A helical minibinder for a Clostridium EutP/PduV family protein

A surface that mixes hydrophobic side chains with lysines and exposed backbone asks two things of a partner: to cover the nonpolar area, and to compensate any polar group that loses its water in the process. The site considered here, on a EutP/PduV family microcompartment system protein from Clostridium, is such a surface. All structures and effects on binding come from a structure prediction model, so they are presumably reasonable guesses rather than measurements.

The target sequence is: MKKKRIMVVGRRASGKTTIVNFLNDYKGPLKRTADVIYGEKTMDIPSSYLESPWMYKHIIALAQDAKKIVYVLDSKNPKETISDGFTKLFNLEVVGVINKANDDEKNIKTCKETLKRIGINEPYFLIRENSEVDMKYLKEYLLK

The starting 64-residue binder is: QETLNDLMQKKRALMWFMEQFKKNIEANAGLSPDNEEVVSDKKFYAYLQRQLIETLKKIKKKLQ

Predicted complex (target, then binder):
Amino acid sequence: MKKKRIMVVGRRASGKTTIVNFLNDYKGPLKRTADVIYGEKTMDIPSSYLESPWMYKHIIALAQDAKKIVYVLDSKNPKETISDGFTKLFNLEVVGVINKANDDEKNIKTCKETLKRIGINEPYFLIRENSEVDMKYLKEYLLK
Amino acid sequence: QETLNDLMQKKRALMWFMEQFKKNIEANAGLSPDNEEVVSDKKFYAYLQRQLIETLKKIKKKLQ
């Protein structure tokens, strides 16, 4: 079976829903299971799964159906409690997104350190609030 | 292609998660072997073991 969807992961209020909607061209969900909201281009994972290490087994299991993973970090909450190197467990490309990335260089630097710590390498995609240009750049990278 | 640094980070993460899930499996030893959490935890532990073996092989190859 050919894997076509991008799995989107992020904490509550990270803005991942805006990214999900943009990737799907604002088309609504196609299917909903207990664990996943499927759009045309995405698998949207409940933010609550990041709150406990034993839920991580479920995230990794769901990732088996994904082409790539997008990890959304809110620049206004730049630290993460997820274990060092967690994202290396996916065995897929994990693309780091720094959302709400306005003119706070200290928070952006901390976000980059956090993404690296949890196992995500550059390039990181900085998405400024209300920036269609930043969203298009991310979408082009993810869908190529 | 993964660098040696990437592989070492992955190795450390695998070892940490294996320890956490080993403790969880031991804590649930009194539950039925057919319990959904027991089954899923053991499956995940086995996945982590396979990933660690593969990662160690890649590290060894990088050091040659």

Two binder helices face the site. Binder F17, L14, F44 and L48 cover a patch that includes target Y56, I60, F86 and L89. Around it, binder D6 forms a salt bridge with target K88, and binder E37 and D41 do likewise with target K57. Each step mutates the best design so far, called the incumbent, and is judged against it.

The first step, Q9→E in helix 1, is predicted to weaken binding. The glutamine rests on target G85 and hydrogen-bonds to the backbone of K116 and R117, whereas glutamate only grazes K88 and K116. Nearby positive charge apparently does not repay an acid for the lost packing and hydrogen bonds.

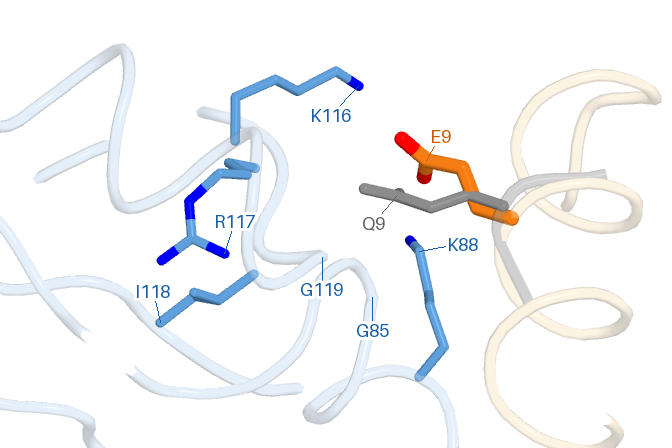
Binder Q9→E near target G85, K88, K116 and R117, with the old side chain gray, the new one orange and target residues blue. In every panel, a dashed line is a polar contact in that particular model; some don't hold up in repeat predictions, and the text doesn't count them.

Q9→Y/S40→E scores below the incumbent. The tyrosine spreads over target D84, G85, K88, R117 and G119 and forms backbone hydrogen bonds of its own. However, binder D6 stops packing against target K88, and binder K10 loses its bond to target N91. In helix 2, E40 touches target K57 without the serine's hydrogen bond. Either mutation could be responsible.

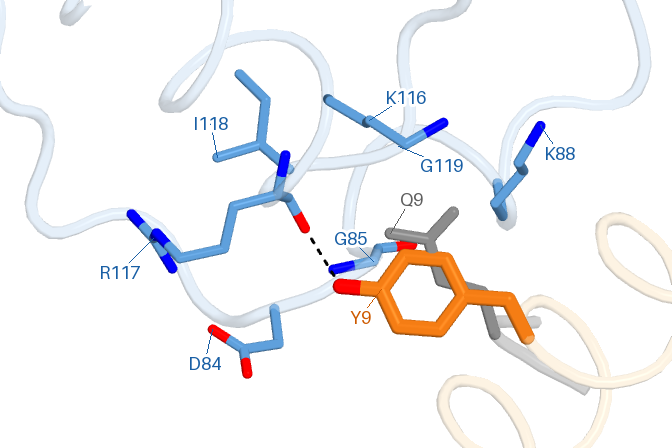
Binder Q9→Y among target D84, G85, K88, R117 and G119.

F21→Y, in helix 1, leaves predicted binding about unchanged. The phenylalanine lies against target W54 and K57; tyrosine keeps K57 and trades W54 for a hydrogen bond to the P53 backbone. The exchange seems even, and it is not adopted.

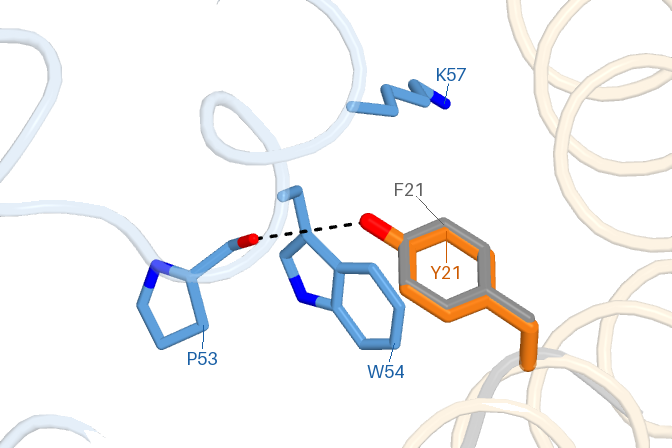
Binder F21→Y beside target P53, W54 and K57.

For L14→F, also in helix 1, the predicted effect is negative. Both side chains meet target L89, so the contacts offer no explanation, though a rigid ring may fit this space less well.

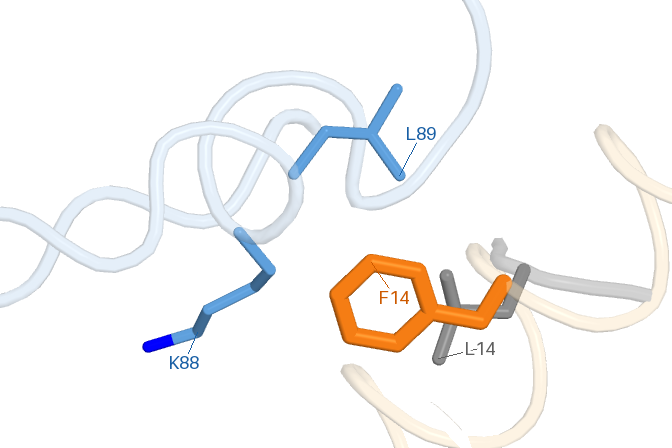
Binder L14→F beside target K88 and L89.

D41→Q/F44→E, in helix 2, scores far below the incumbent. The variant cannot be placed reliably on the target. It removes an acid paired with target K57 and puts a charge where a ring covered K57 and I60. Both changes are plausibly costly, but their shares are unknown.

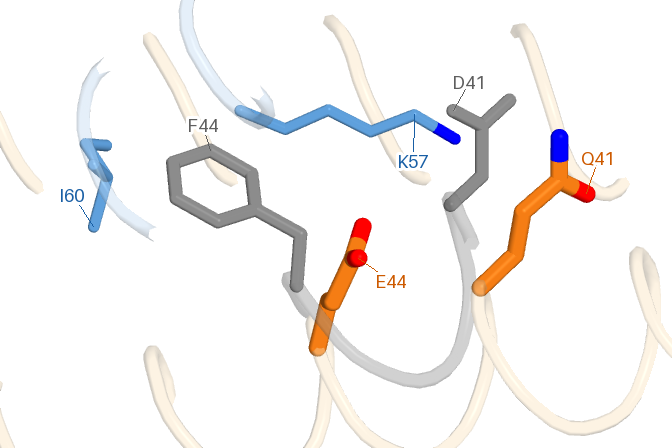
Binder D41→Q/F44→E with target K57 and I60.

N24→M/F44→Y is predicted to weaken binding. Methionine in helix 1 meets target W54 as asparagine did, tyrosine stays on target K57 and I60, and binder W16 gains a contact with target P53. Nothing in these contacts accounts for the decline.

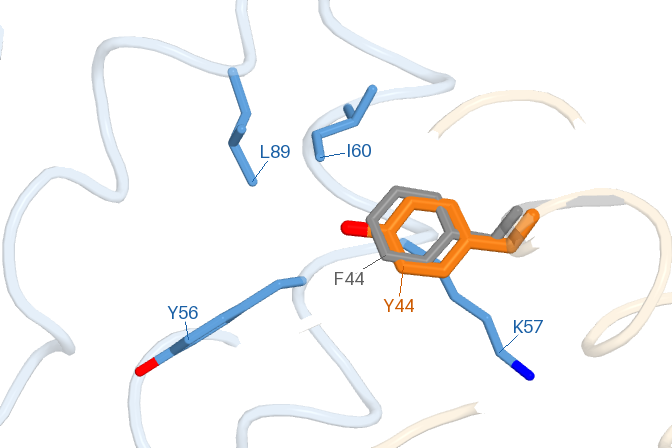
Binder F44→Y among target Y56, K57, I60 and L89.

F44→Y alone scores below the incumbent, so it could explain the preceding result. The ring still lies against target K57 and I60. One inference is that the added hydroxyl loses water there without finding a partner.

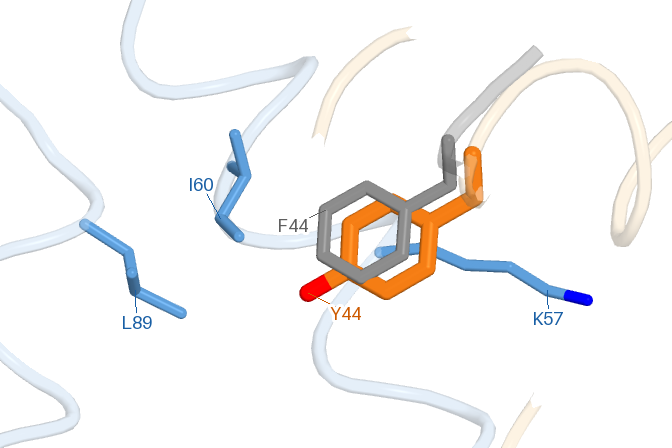
Binder F44→Y with target K57, I60 and L89.

The predicted effect of D6→T/L48→F is strongly negative, and no dependable binding mode emerges. In helix 1, threonine cannot reproduce the salt bridge to target K88 and may also forfeit the aspartate's hydrogen bond to N121. In helix 2, phenylalanine may crowd the spot where leucine meets target L89. The step does not separate these possibilities.

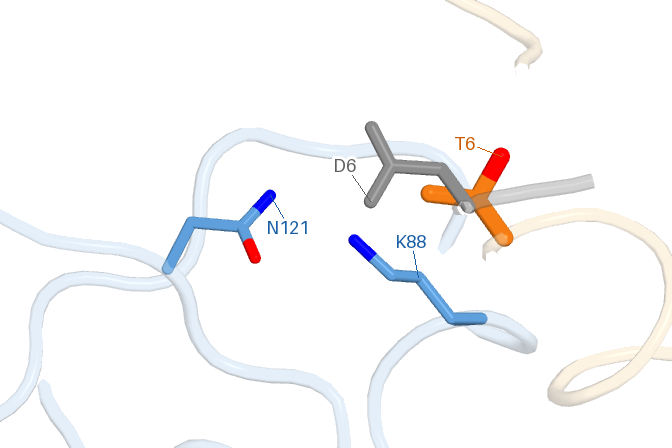
Binder D6→T near target K88 and N121.

Q51→L, in helix 2, is predicted to strengthen binding. Glutamine offers a hydrogen bond to target N91, while leucine packs against both N91 and L89. Extending the nonpolar cover of L89 probably gains more than a bond for which water competes. This variant becomes the incumbent.

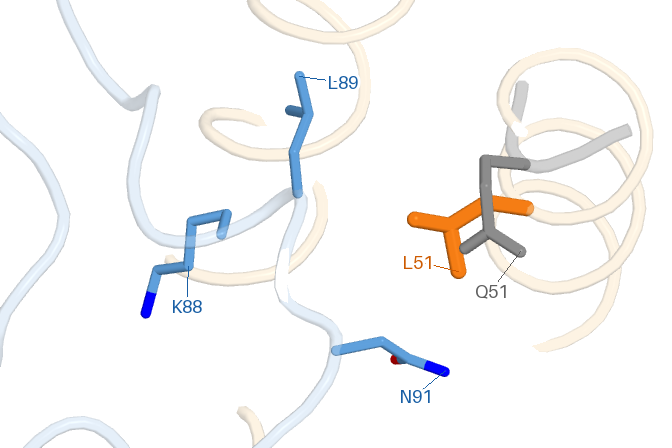
Binder Q51→L beside target K88, L89 and N91.

Q9→N scores far below the new incumbent. Asparagine keeps the amide but is one methylene shorter, and it makes no lasting contact with the target. It apparently cannot reach target G85 or the backbone of K116 and R117, which shows how much a functional group can depend on the chain that carries it.

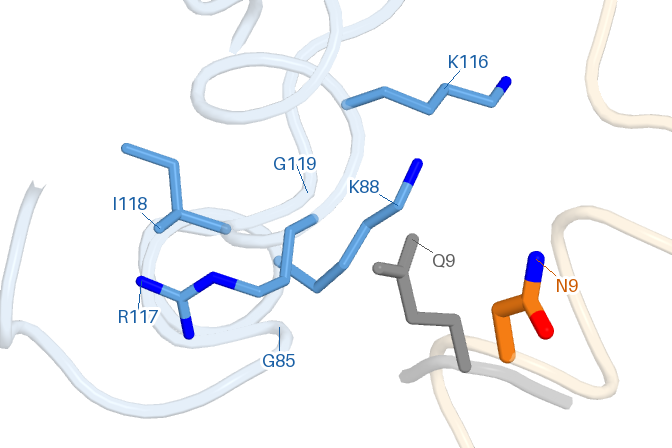
Binder Q9→N near target G85, K116 and R117.

With S40→D/F44→Y, the predicted effect is negative. Aspartate gives up the serine's hydrogen bond to target K57 and merely brushes H58, while the tyrosine now sits only loosely against K57 and I60. Since F44→Y is unfavorable alone, the aspartate's own cost is uncertain.

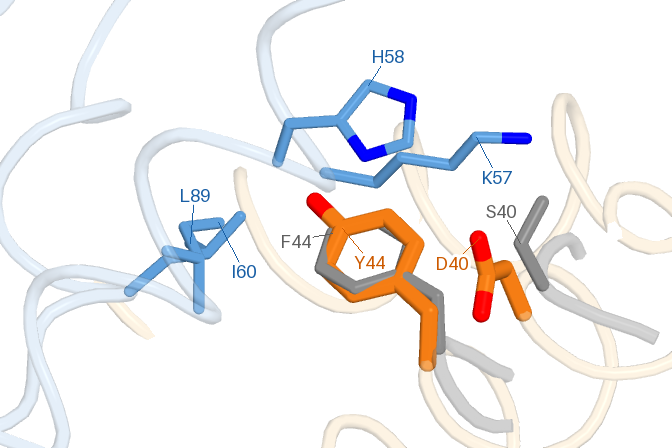
Binder S40→D/F44→Y with target K57, H58 and I60.

Q9→M/F44→M scores about level with the incumbent and is not retained. Binder M9 loses the backbone hydrogen bonds but lies along target G85 and K88. Binder M44 keeps the contacts with target K57 and I60, and binder Y47 gains packing and a hydrogen bond with target Q64. Flexible nonpolar chains may be tolerable at both positions, or a gain may mask a loss.

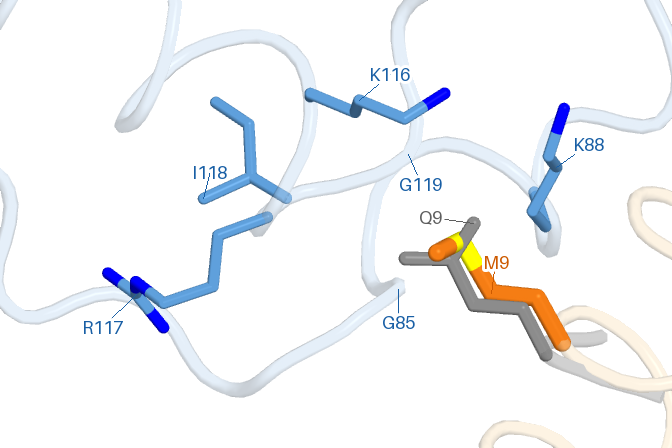
Binder Q9→M near target G85, K88, K116 and R117.

E37→Q/F44→Q is predicted to weaken binding greatly, leaving the binder's placement uncertain. A salt-bridge partner of target K57 is neutralized, and the ring over I60 becomes a polar amide. As with D41→Q/F44→E, helix 2 seems unable to spare both charge pairing and hydrophobic cover.

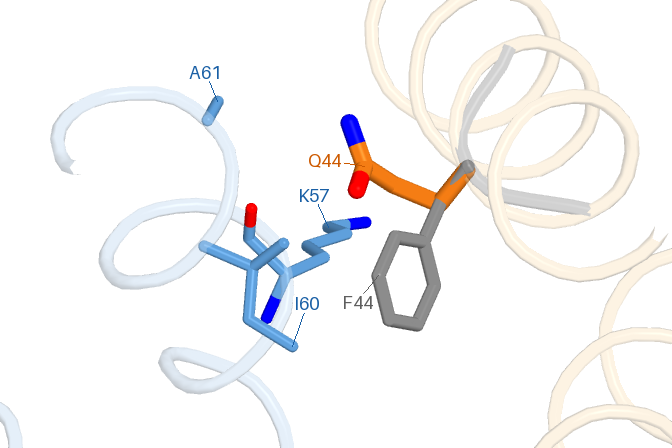
Binder F44→Q, with the variant laid onto the earlier design's pose, beside target K57, I60 and A61.

For Q9→M/F17→L, the predicted effect is large and negative. F17 in helix 1 spans target Y56, S83, F86 and L89, but leucine reaches only Y56. M9 touches target G85 and G119 without the glutamine's hydrogen bonds. Binder A13 and W16 gain contacts, yet binder Y47 loses target I60 and L89, and binder D6 loses its bond to target N121. Because Q9→M is tolerated in another pairing, the missing ring is the likelier cause.

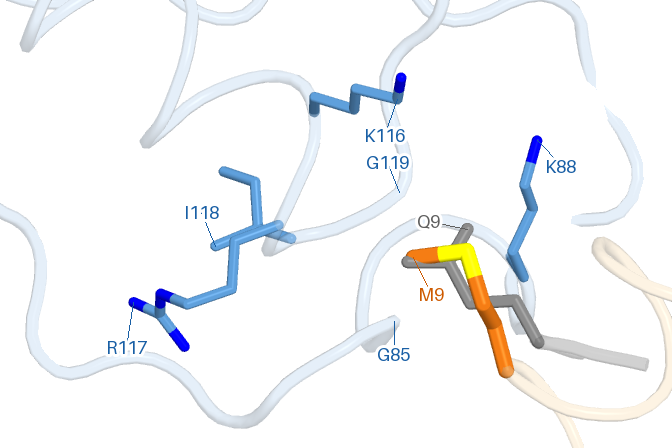
Binder Q9→M among target G85, K88, R117 and G119.

W16→L/F21→Y, both in helix 1, scores above the incumbent and replaces it. The contacts do not reveal why: before and after, residue 16 only skims target S83 and residue 21 rests on target K57. F21→Y is neutral in the starting design, which suggests a benefit from removing a bulky, little-used tryptophan, but W16→L is not tested alone.

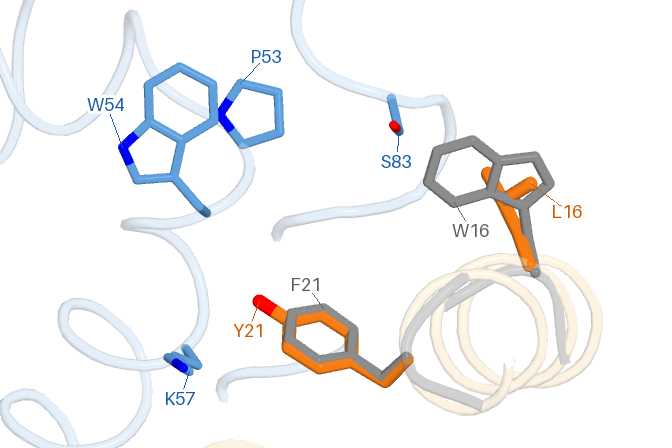
Binder W16→L/F21→Y with target P53, W54, K57 and S83.

F17→R/L51→F is predicted to weaken binding severely, and the modelled complex is too uncertain to interpret. Arginine would bring a charge into the patch formed by target Y56, F86 and L89, while phenylalanine might be too bulky beside L89 and N91. Either could disrupt the fit, and neither is kept.

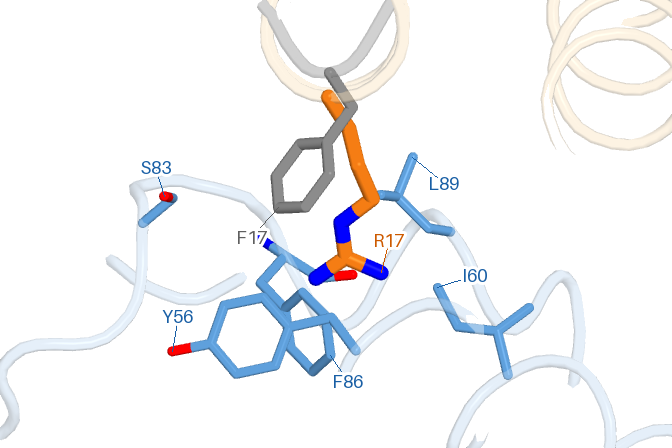
Binder F17→R among target Y56, I60, S83, F86 and L89.

The best design overall carries W16→L/F21→Y/Q51→L. It scores far above the starting binder, and its interface is predicted with confidence.

Its sequence is: QETLNDLMQKKRALMLFMEQYKKNIEANAGLSPDNEEVVSDKKFYAYLQRLLIETLKKIKKKLQ

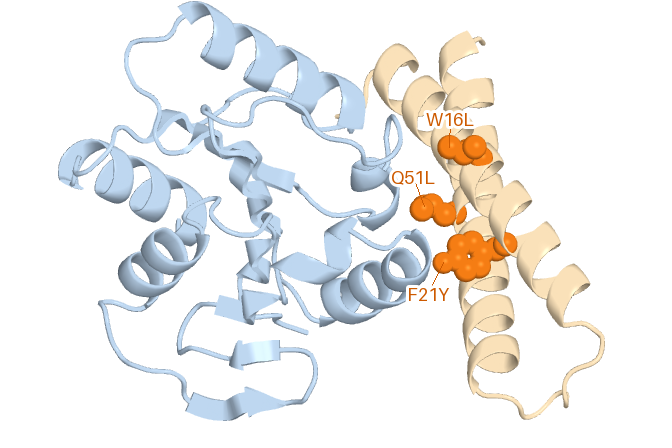
The final complex, with the target pale blue, the binder pale orange and the side chains that differ from the start as orange spheres.

The predictions favor a hydrophobic center of well-matched shape. Binder F17 spans target Y56, F86 and L89, and leucines at binder positions 14, 48 and 51 surround L89. Position 44 suits phenylalanine, or possibly methionine, against target K57 and I60, while binder Y47 covers I60 and bonds to the L89 backbone. At the margin, binder L16 and Y21 are favored as a pair.

Around that center, the favored design keeps binder E37, D41 and S40 on target K57, binder D6 on target K88 and N121, and binder K10 on target N91. Position 9 appears to need an uncharged, flexible chain long enough to reach target G85, such as glutamine or perhaps methionine. The predictions argue against shortening or acidifying residue 9, placing phenylalanine at 14 and adding polarity at 44. On the less direct evidence of paired mutations, they also discourage replacing F17 or removing the acids that meet the target's lysines.